Designing an antibody Fv against a YhcH/YjgK/YiaL family protein

The target is a YhcH/YjgK/YiaL family protein from Peptoniphilaceae: MIFLTIEQNYQQMGLSPVLVKVIDFLKENSLALKSKEIGVYELEGKDIFYQVIETETEEIQRRNAESHKEYLDVQFVVIGEEFIGITPWKNSYKVQNVDVNRDLWLYESVENEGYIHAVEGCVSIFYPEDIHKPQIAVNGPAFEKKVVVKVKYSLIMQ

The starting Fv, numbered sequentially along each chain, is: VH: QVQLVQSGAEVKKPGASVKVSCKVSGYSITNYDIHWVRQAPGKGLEWMGGFDPKDGTAIYAQKFQGRVTMTEDTSTDTAYMELSSLRSEDTAVYYCATSSSYDPYLVYFDPWGRGTLVTVSS VL: QSALTQPPSASGSPGQSVTISCTGTSSNIGGSNSVSWYQQHPGKAPKLMIYEVFMNASGVPDRFSGSKSGNTASLTVSGLQAEDEADYYCSSYIYRKGILVFGTGTKVTVL

Predicted starting complex, target first:
Amino acid sequence: MIFLTIEQNYQQMGLSPVLVKVIDFLKENSLALKSKEIGVYELEGKDIFYQVIETETEEIQRRNAESHKEYLDVQFVVIGEEFIGITPWKNSYKVQNVDVNRDLWLYESVENEGYIHAVEGCVSIFYPEDIHKPQIAVNGPAFEKKVVVKVKYSLIMQ
Amino acid sequence: QVQLVQSGAEVKKPGASVKVSCKVSGYSITNYDIHWVRQAPGKGLEWMGGFDPKDGTAIYAQKFQGRVTMTEDTSTDTAYMELSSLRSEDTAVYYCATSSSYDPYLVYFDPWGRGTLVTVSS
Amino acid sequence: QSALTQPPSASGSPGQSVTISCTGTSSNIGGSNSVSWYQQHPGKAPKLMIYEVFMNASGVPDRFSGSKSGNTASLTVSGLQAEDEADYYCSSYIYRKGILVFGTGTKVTVL
């Protein structure tokens, strides 16, 4: 996983060119995204698309750790804040649920969970097998607007 | 891999109640919002309501408010829909269907139960 | 909350395309709410085909496609095949109210 802000020199961090283009898009549109309607939008068909999400953050016990297989996440906080749980991958974690339509694996519980504090302008990149638990309340449940860009993992491996 | 197994067909008289069950297998029922959809013979799909296990709450379509109760038993991974004061126009196939409970803004139904025929006749 | 309006029927020959409309209001289809499409063969449960306006459900071929413009969502079935003969329903989830609305249904006939 990679954690950064749109204000830092991410172009010089050795990221895949596809990821740099996605972060450039988020930076260039950060103001416009504040008023963008919720929904799903294409950037490059189904190879790169993004969700605009308006939600209320929740107490940690209501959130599930998750991972993806076909797509990686580029998560961007537009308004508000969240904690994101981070867990090293382990074969033995029990899957609570699978939603193949959304490329989503949910885990019952995870061990040695660390946390990042994502605020407006923060970008979090989760590769396949990066277990993460997003949308955790910081100071009780609160409104958050975020963008999740789904990037087909095969584009990164090229 | 989640499967929904519904209870068998029922025949009821007007004024009675019916309680249809929907067992979740493969995963815990607490991972899903269970919705109920009915279809009268030759008619379209009609959403009746949904249950959120995280809150223990249900939202009912206005048409059924006061006649329908949706509950769950987490010890048996089984959802129930009870419809009271049955009329002949309640004759329909009753489906349970799943949506993820972890993203409340995304509701689409996959998978569906096979349906339970409820016939209301005197 | 009124049902979403669909044409009662649509037809095409094998290999042709059929487009099914689903018309609502600014409070459902037009409000960026989740839009889904279901296929139903006689005597069977509905099957998810499209979710989030344009995303194909797992195992659904690309000849099924969804789109939205204003208060109208559309399902296009290209390369029509005999097994595409079925009833089709749209749905819209109204997130802020927690309610779901189905369309009136469209019977697709393959001639």

All structures here are computed, and the effect of each edit on binding is inferred from prediction rather than measured.

Trial 1. The edits are heavy S100E, light Y51W and light F54D. In the starting design, our first parent, heavy S100 grazes target R102, framework residue light Y51 lies against target N101 and hydrogen-bonds to its backbone, and light F54 rests on target V40 and E42. The prediction flags this variant as probably far looser than the parent. It has no reliable placement on the target, so there are no new contacts to read. Losing the tyrosine's hydrogen bond is one possible cause, but the three edits cannot be separated.

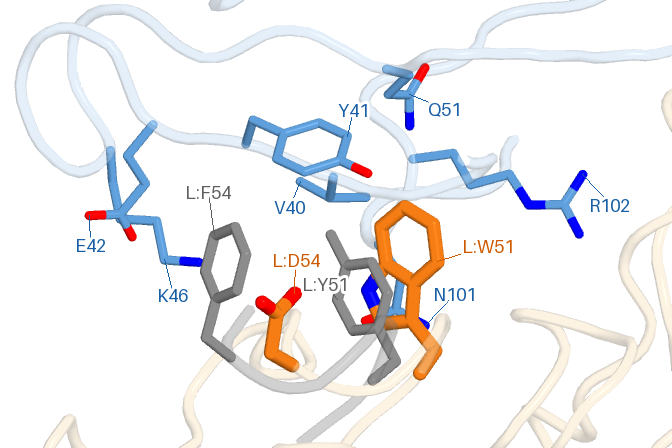
Light F54D and Y51W near target V40, E42, K46 and N101, with old side chains in gray, new ones in orange and target residues in blue. Here and below, any dashes link polar atoms that lie close in one sampled model; the text counts only contacts that most of the models share.

Trial 2. Next come heavy Y32S, light N56D and light A57S. Heavy Y32, in CDR-H1, touches target N97 and hydrogen-bonds to it. In CDR-L2, light N56 hydrogen-bonds to target K46 and light A57 brushes target N101. After these edits, the binder is expected to hold the target much more loosely than the parent does. Again the binding mode is unresolved. Serine is probably too short to reach target N97 as tyrosine does, though the light edits may contribute.

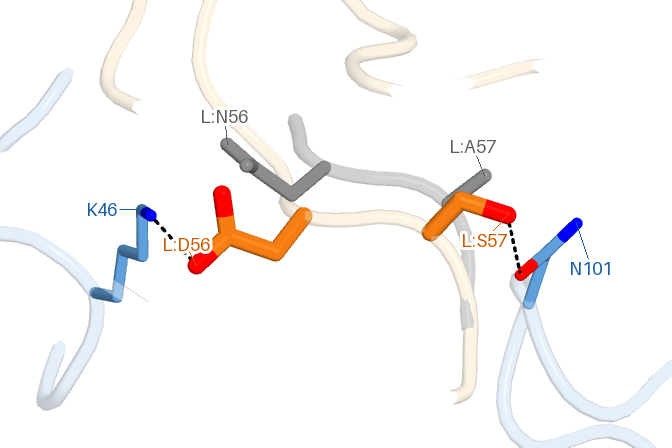
Light N56D and A57S with target K46 and N101.

Trial 3. This trial combines heavy Y102F, heavy L106E and light S32G. In CDR-H3, heavy Y102 rests on target L106 and heavy L106 on target R102, while light S32 in CDR-L1 touches target I38. Predicted binding is about the same, and the parent stays. Heavy F102 covers target L104 and L106, heavy E106 forms a salt bridge with target R102, and light G32 only skims the target. Heavy Y105 gains backbone partners at target E54 and T55, while heavy D103 loses its close packing with target R102. Gains and losses may cancel, so a new salt bridge need not mean a better design.

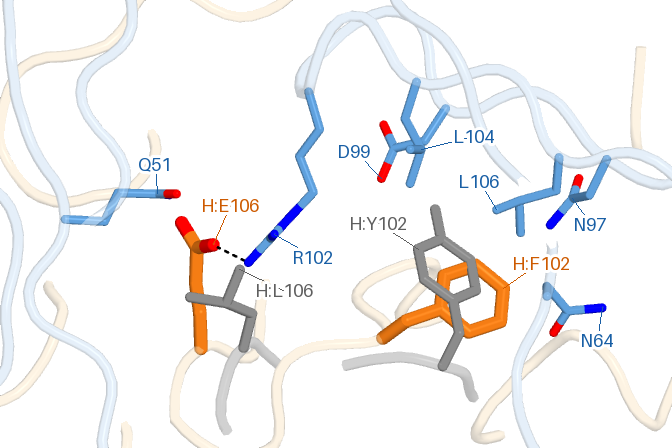
Heavy Y102F and L106E with target R102, L104 and L106.

Trial 4. The edits are heavy D55S, heavy D103V and light R96H. Each old residue makes a salt bridge: heavy D55 in CDR-H2 with target R62, heavy D103 with target R102, and light R96 in CDR-L3 with target E54. With these substitutions, predicted binding suffers. All three bridges disappear, as does a backbone hydrogen bond from heavy K54 to target R62. Heavy V103 still touches target R102, but heavy S55 has no lasting partner and light H96 merely grazes target I38. Lost charge pairing is the likely cost, although the bridges need not matter equally.

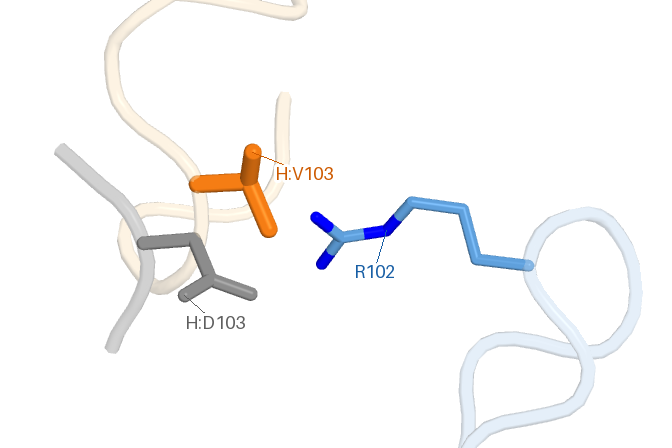
Heavy D103V beside target R102.

Trial 5. Here we have heavy D55R, heavy Y108F and light M55F. Heavy D55 pairs with target R62, heavy Y108 lies against target N101 and R102 and hydrogen-bonds to target D99, and light M55 touches target F49. The variant's affinity is estimated to be higher than the parent's, and it becomes the new parent. Light F55 spans target K46 and F49, and heavy F108 keeps the ring contacts without the hydrogen bond. Heavy S99 and S100 now engage target R102, although heavy L106 leaves it. Heavy R55 has no stable partner, so the bridge to target R62 appears dispensable. The gain may come from aromatic packing, but no edit is isolated.

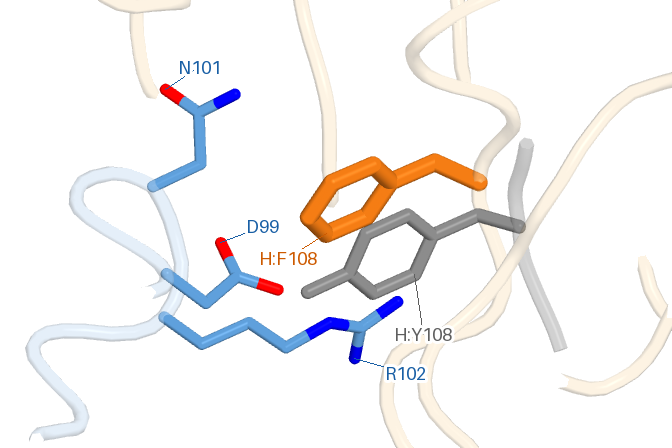
Heavy Y108F with target D99, N101 and R102.

Trial 6. The edits are light Y51L, F55I and A57Y. Light Y51 holds the backbone of target N101, light F55 covers target K46 and F49, and light A57 sits at the edge of target N101. The trio is flagged as probably binding far more loosely than the parent. The model cannot place it with confidence. Two contacting rings are removed and a bulky one is added where alanine sat, and any of these changes could spoil the fit.

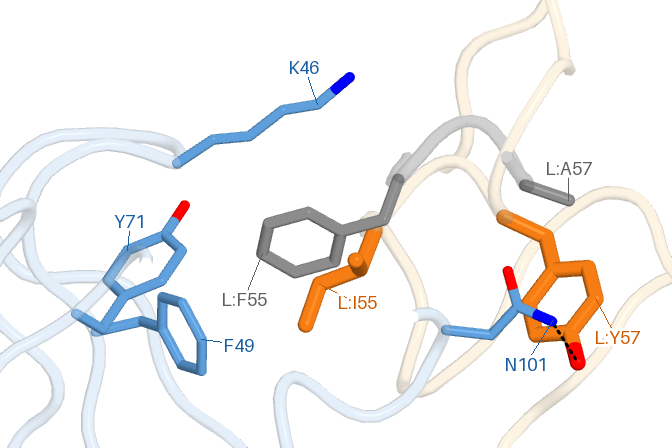
Light F55I and A57Y with target K46, F49 and N101.

Trial 7. Consider heavy D110A, light S32D and light F54L. Heavy D110, in CDR-H3, hydrogen-bonds to target N101. Light S32 now hydrogen-bonds to target Y41 and the backbone of target I38, and light F54 lies against target E42 and K46. The modelled grip on the target is much looser than the parent's. Heavy A110 only brushes target N101, light D32 loses its hydrogen bonds and approaches the like charge of target E37, and light L54 keeps target K46 but not E42. The combined loss of polar contacts is a plausible cause, with repulsion perhaps adding to it.

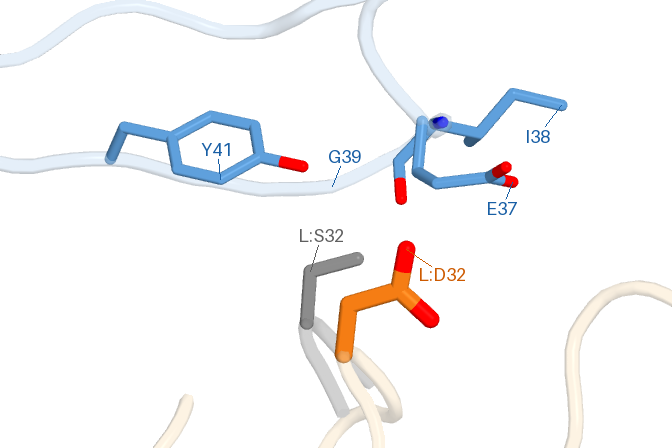
Light S32D with target E37, I38 and Y41.

Trial 8. The edits are heavy S100I, heavy Y105I and light F54R. Heavy S100 touches target R102, heavy Y105 rests on target I53 and hydrogen-bonds to the backbone of target E54, and light F54 contacts target E42 and K46. Binding after these edits is predicted to be stronger, and all three carry forward. Heavy I100 stays against target R102, heavy I105 fits against target Q51 and I53, and light R54 adds a salt bridge to target E42. Heavy L106 also returns to target R102. Isoleucine may suit both the target's strand surface and the aliphatic stem of its arginine, though the new charge pair could share the credit.

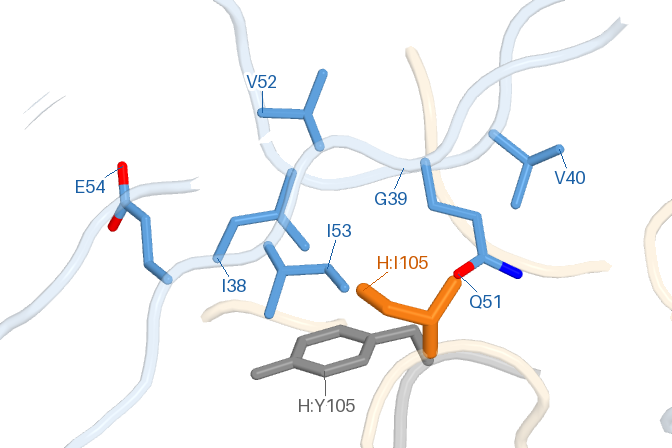
Heavy Y105I with target Q51, I53 and E54.

Trial 9. Next are heavy I100F, heavy Y102W and light S32D. Heavy I100 touches target R102. Heavy Y102 now hydrogen-bonds to target R63, N64 and E66 and touches target L106, while light S32 contacts target I38 and Y41. Predicted binding is essentially unaffected, so the parent is kept. Heavy F100 extends to target L104 and L106, but heavy W102 rests on target R62 and N64 without the tyrosine's hydrogen bonds. Added packing may offset those losses. Light D32 simply touches target Y41, which suggests that it does not explain trial 7 by itself.

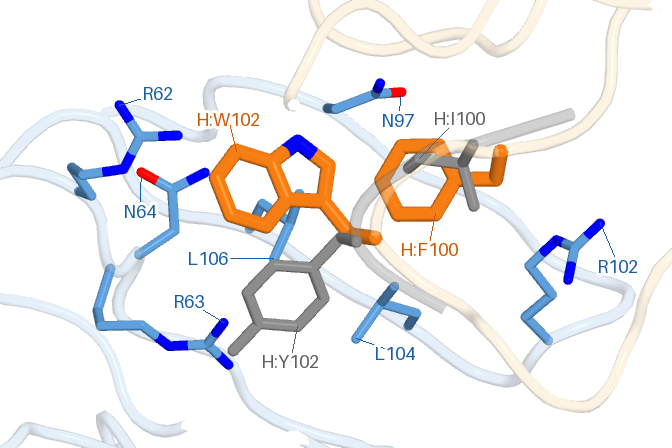
Heavy Y102W and I100F with target R62, N64, R102, L104 and L106.

Trial 10. This trial makes heavy Y27N, light R54E and light Y95V. Heavy Y27 in CDR-H1 lies on target Q96 and N97, light R54 bridges to target E42 and touches target K46, and light Y95 in CDR-L3 covers target I38 and G39. The estimated affinity is far lower than the parent's. Heavy N27 scarcely reaches its partners, light V95 keeps only target I38, and light E54 sits near the like charge of target E42, with no salt bridge to compensate. Packing by heavy K54, I105 and L106 also thins. Shrinking two tyrosines may matter as much as reversing the charge, or more.

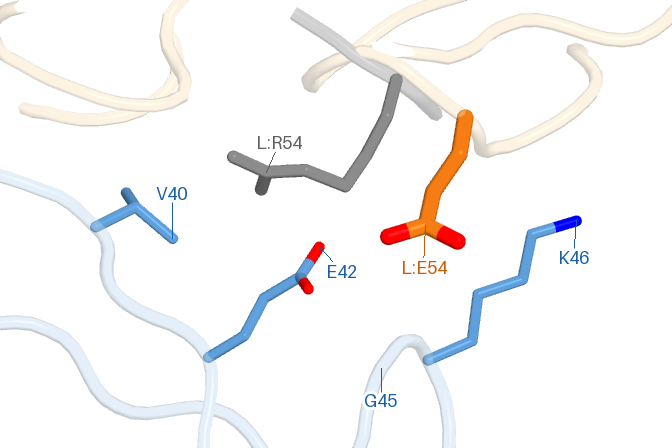
Light R54E with target E42 and K46.

Trial 11. The edits are heavy Y27N, I105N and D110M. The old residues contact, respectively, target Q96 and N97, target Q51 and I53, and target N101. This variant is flagged as probably far looser than the parent. No trustworthy complex emerges, so the contacts offer no explanation. Heavy Y27N and the loss of heavy D110 have each appeared in an earlier large drop, and a polar asparagine may be a poor partner for target I53.

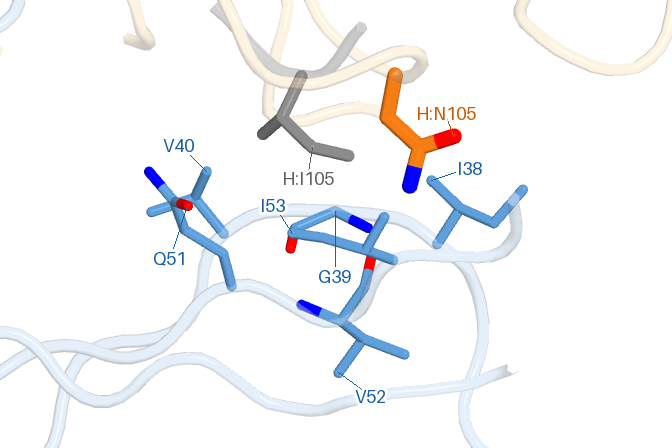
Heavy I105N, laid onto the parent's pose, with target Q51 and I53.

Trial 12. Now take heavy Y32N, heavy Y102W and light Y95F. Heavy Y32 hydrogen-bonds to target N97, heavy Y102 to target R63, N64 and E66, and light Y95 rests on target I38 and G39. The binder is expected to hold on much more loosely than the parent does. It also docks differently: heavy N32 has no persistent contact, heavy W102 moves to target L104 and L106, and light F95 shifts to target E54, T55 and E56. Since heavy Y102W was tolerated in trial 9, suspicion falls more on the other two edits.

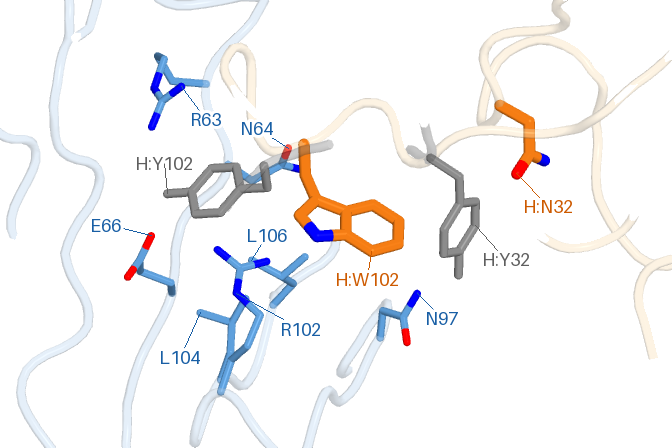
Heavy Y102W and Y32N with target R63, N64, N97, L104 and L106.

Trial 13. The edits are heavy P104T, heavy F108S and light S58Q. Heavy P104 grazes target I53, heavy F108 lies against target N101 and R102, and the backbone of light S58 hydrogen-bonds to target N101. Computed binding is much weaker. Light Q58 keeps that bond and touches target V100, but heavy T104 and S108 both lose contact, and neighboring CDR-H3 residues lose interactions with target R63 and R102. Removing the ring probably leaves a gap against the target's helix, and removing the proline may loosen the loop.

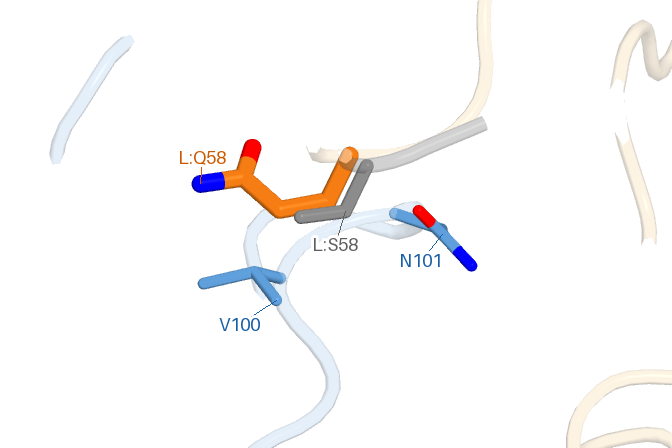
Light S58Q with target V100 and N101.

Trial 14. Here the edits are heavy I100W, light R54D and light N56L. Heavy I100 touches target R102, light R54 bridges to target E42, and light N56 now only skims target K46 and N101. Predicted binding improves, and this variant becomes the parent. Heavy W100 spreads across target R102, L104 and L106, while heavy Y27 gains target L106 and heavy Y102 gains target R62. Light D54 is close to the like charge of target E42 but, unlike the glutamate in trial 10, forms a salt bridge with target K46. Light L56 has no regular partner. Broader nonpolar coverage and the new bridge are both plausible contributors.

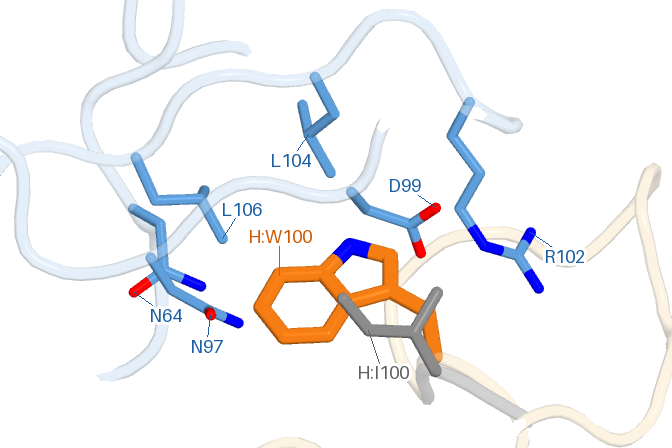
Heavy I100W with target R102, L104 and L106.

Trial 15. The edits are heavy Y32E, heavy D103E and light R96H. Heavy Y32 hydrogen-bonds to target N97, heavy D103 bridges to target R102, and light R96 bridges to target E37 and E54 and touches target I38. The variant's affinity is estimated to be lower than the parent's. Heavy E32 hardly reaches target N97, and light H96 leaves the interface. Heavy E103 still touches target R102 but loses the salt bridge and nears the like charge of target E66. These losses probably explain the decline, and they show that keeping a charge does not guarantee keeping its partner.

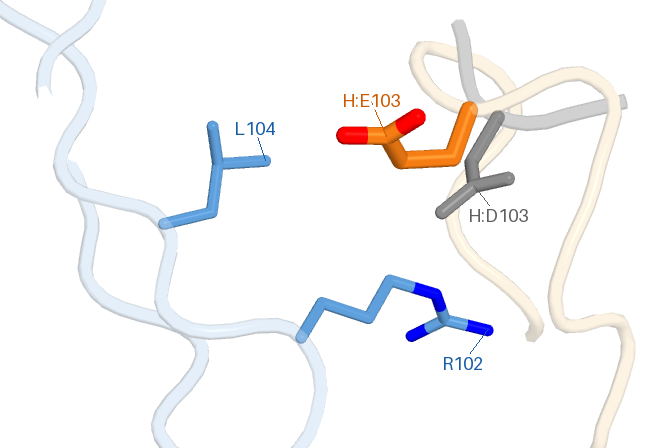
Heavy D103E with target R102 and L104.

The best design is the one from trial 14, which has a confidently modelled interface and is predicted to bind far better than the start. It carries heavy D55R, S100W, Y105I and Y108F, and light F54D, M55F and N56L.

Its sequence is: VH: QVQLVQSGAEVKKPGASVKVSCKVSGYSITNYDIHWVRQAPGKGLEWMGGFDPKRGTAIYAQKFQGRVTMTEDTSTDTAYMELSSLRSEDTAVYYCATSWSYDPILVFFDPWGRGTLVTVSS VL: QSALTQPPSASGSPGQSVTISCTGTSSNIGGSNSVSWYQQHPGKAPKLMIYEVDFLASGVPDRFSGSKSGNTASLTVSGLQAEDEADYYCSSYIYRKGILVFGTGTKVTVL

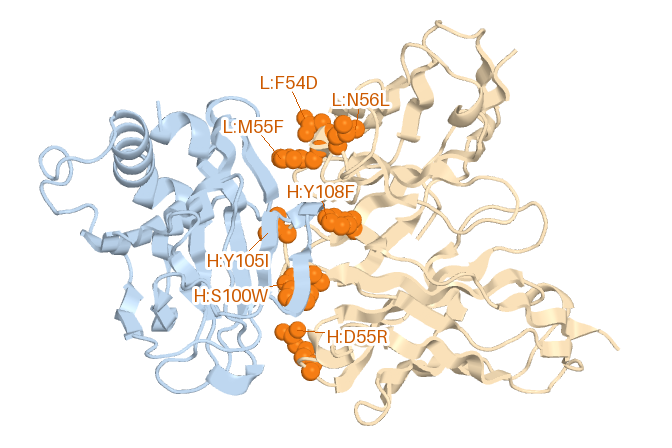
The final complex, with the target in pale blue, the binder in pale orange and side chains that differ from the start as orange spheres.

What does this target want? Because the edits came in groups, each preference is an inference. The predictions favor a CDR-H3 built around target R102, with a large nonpolar side chain at heavy 100 that also covers target L104 and L106, aspartate at heavy 103 for the salt bridge, and an aromatic ring at heavy 108. Isoleucine at heavy 105 suits target Q51 and I53, while heavy 102 tolerates several aromatics.

Around this core, the predictions favor tyrosines at heavy 27 and 32 for target Q96 and N97, at light 51 for target N101, and at light 95 for target I38 and G39. They also favor phenylalanine at light 55 against target K46 and F49, and arginine at light 96 for target E37 and E54. Light 54 can take either charge when it finds a salt-bridge partner, target E42 or K46.

The changes to avoid, on these predictions, are shrinking the contacting aromatics at heavy 27, 32 and 108 or light 51, 55 and 95, giving up the salt bridges of heavy D103 and light R96, and placing an unpaired acid beside the target's glutamates. Heavy D110 is also best kept, since both variants lacking it fare much worse, although it is not among the final design's main contacts.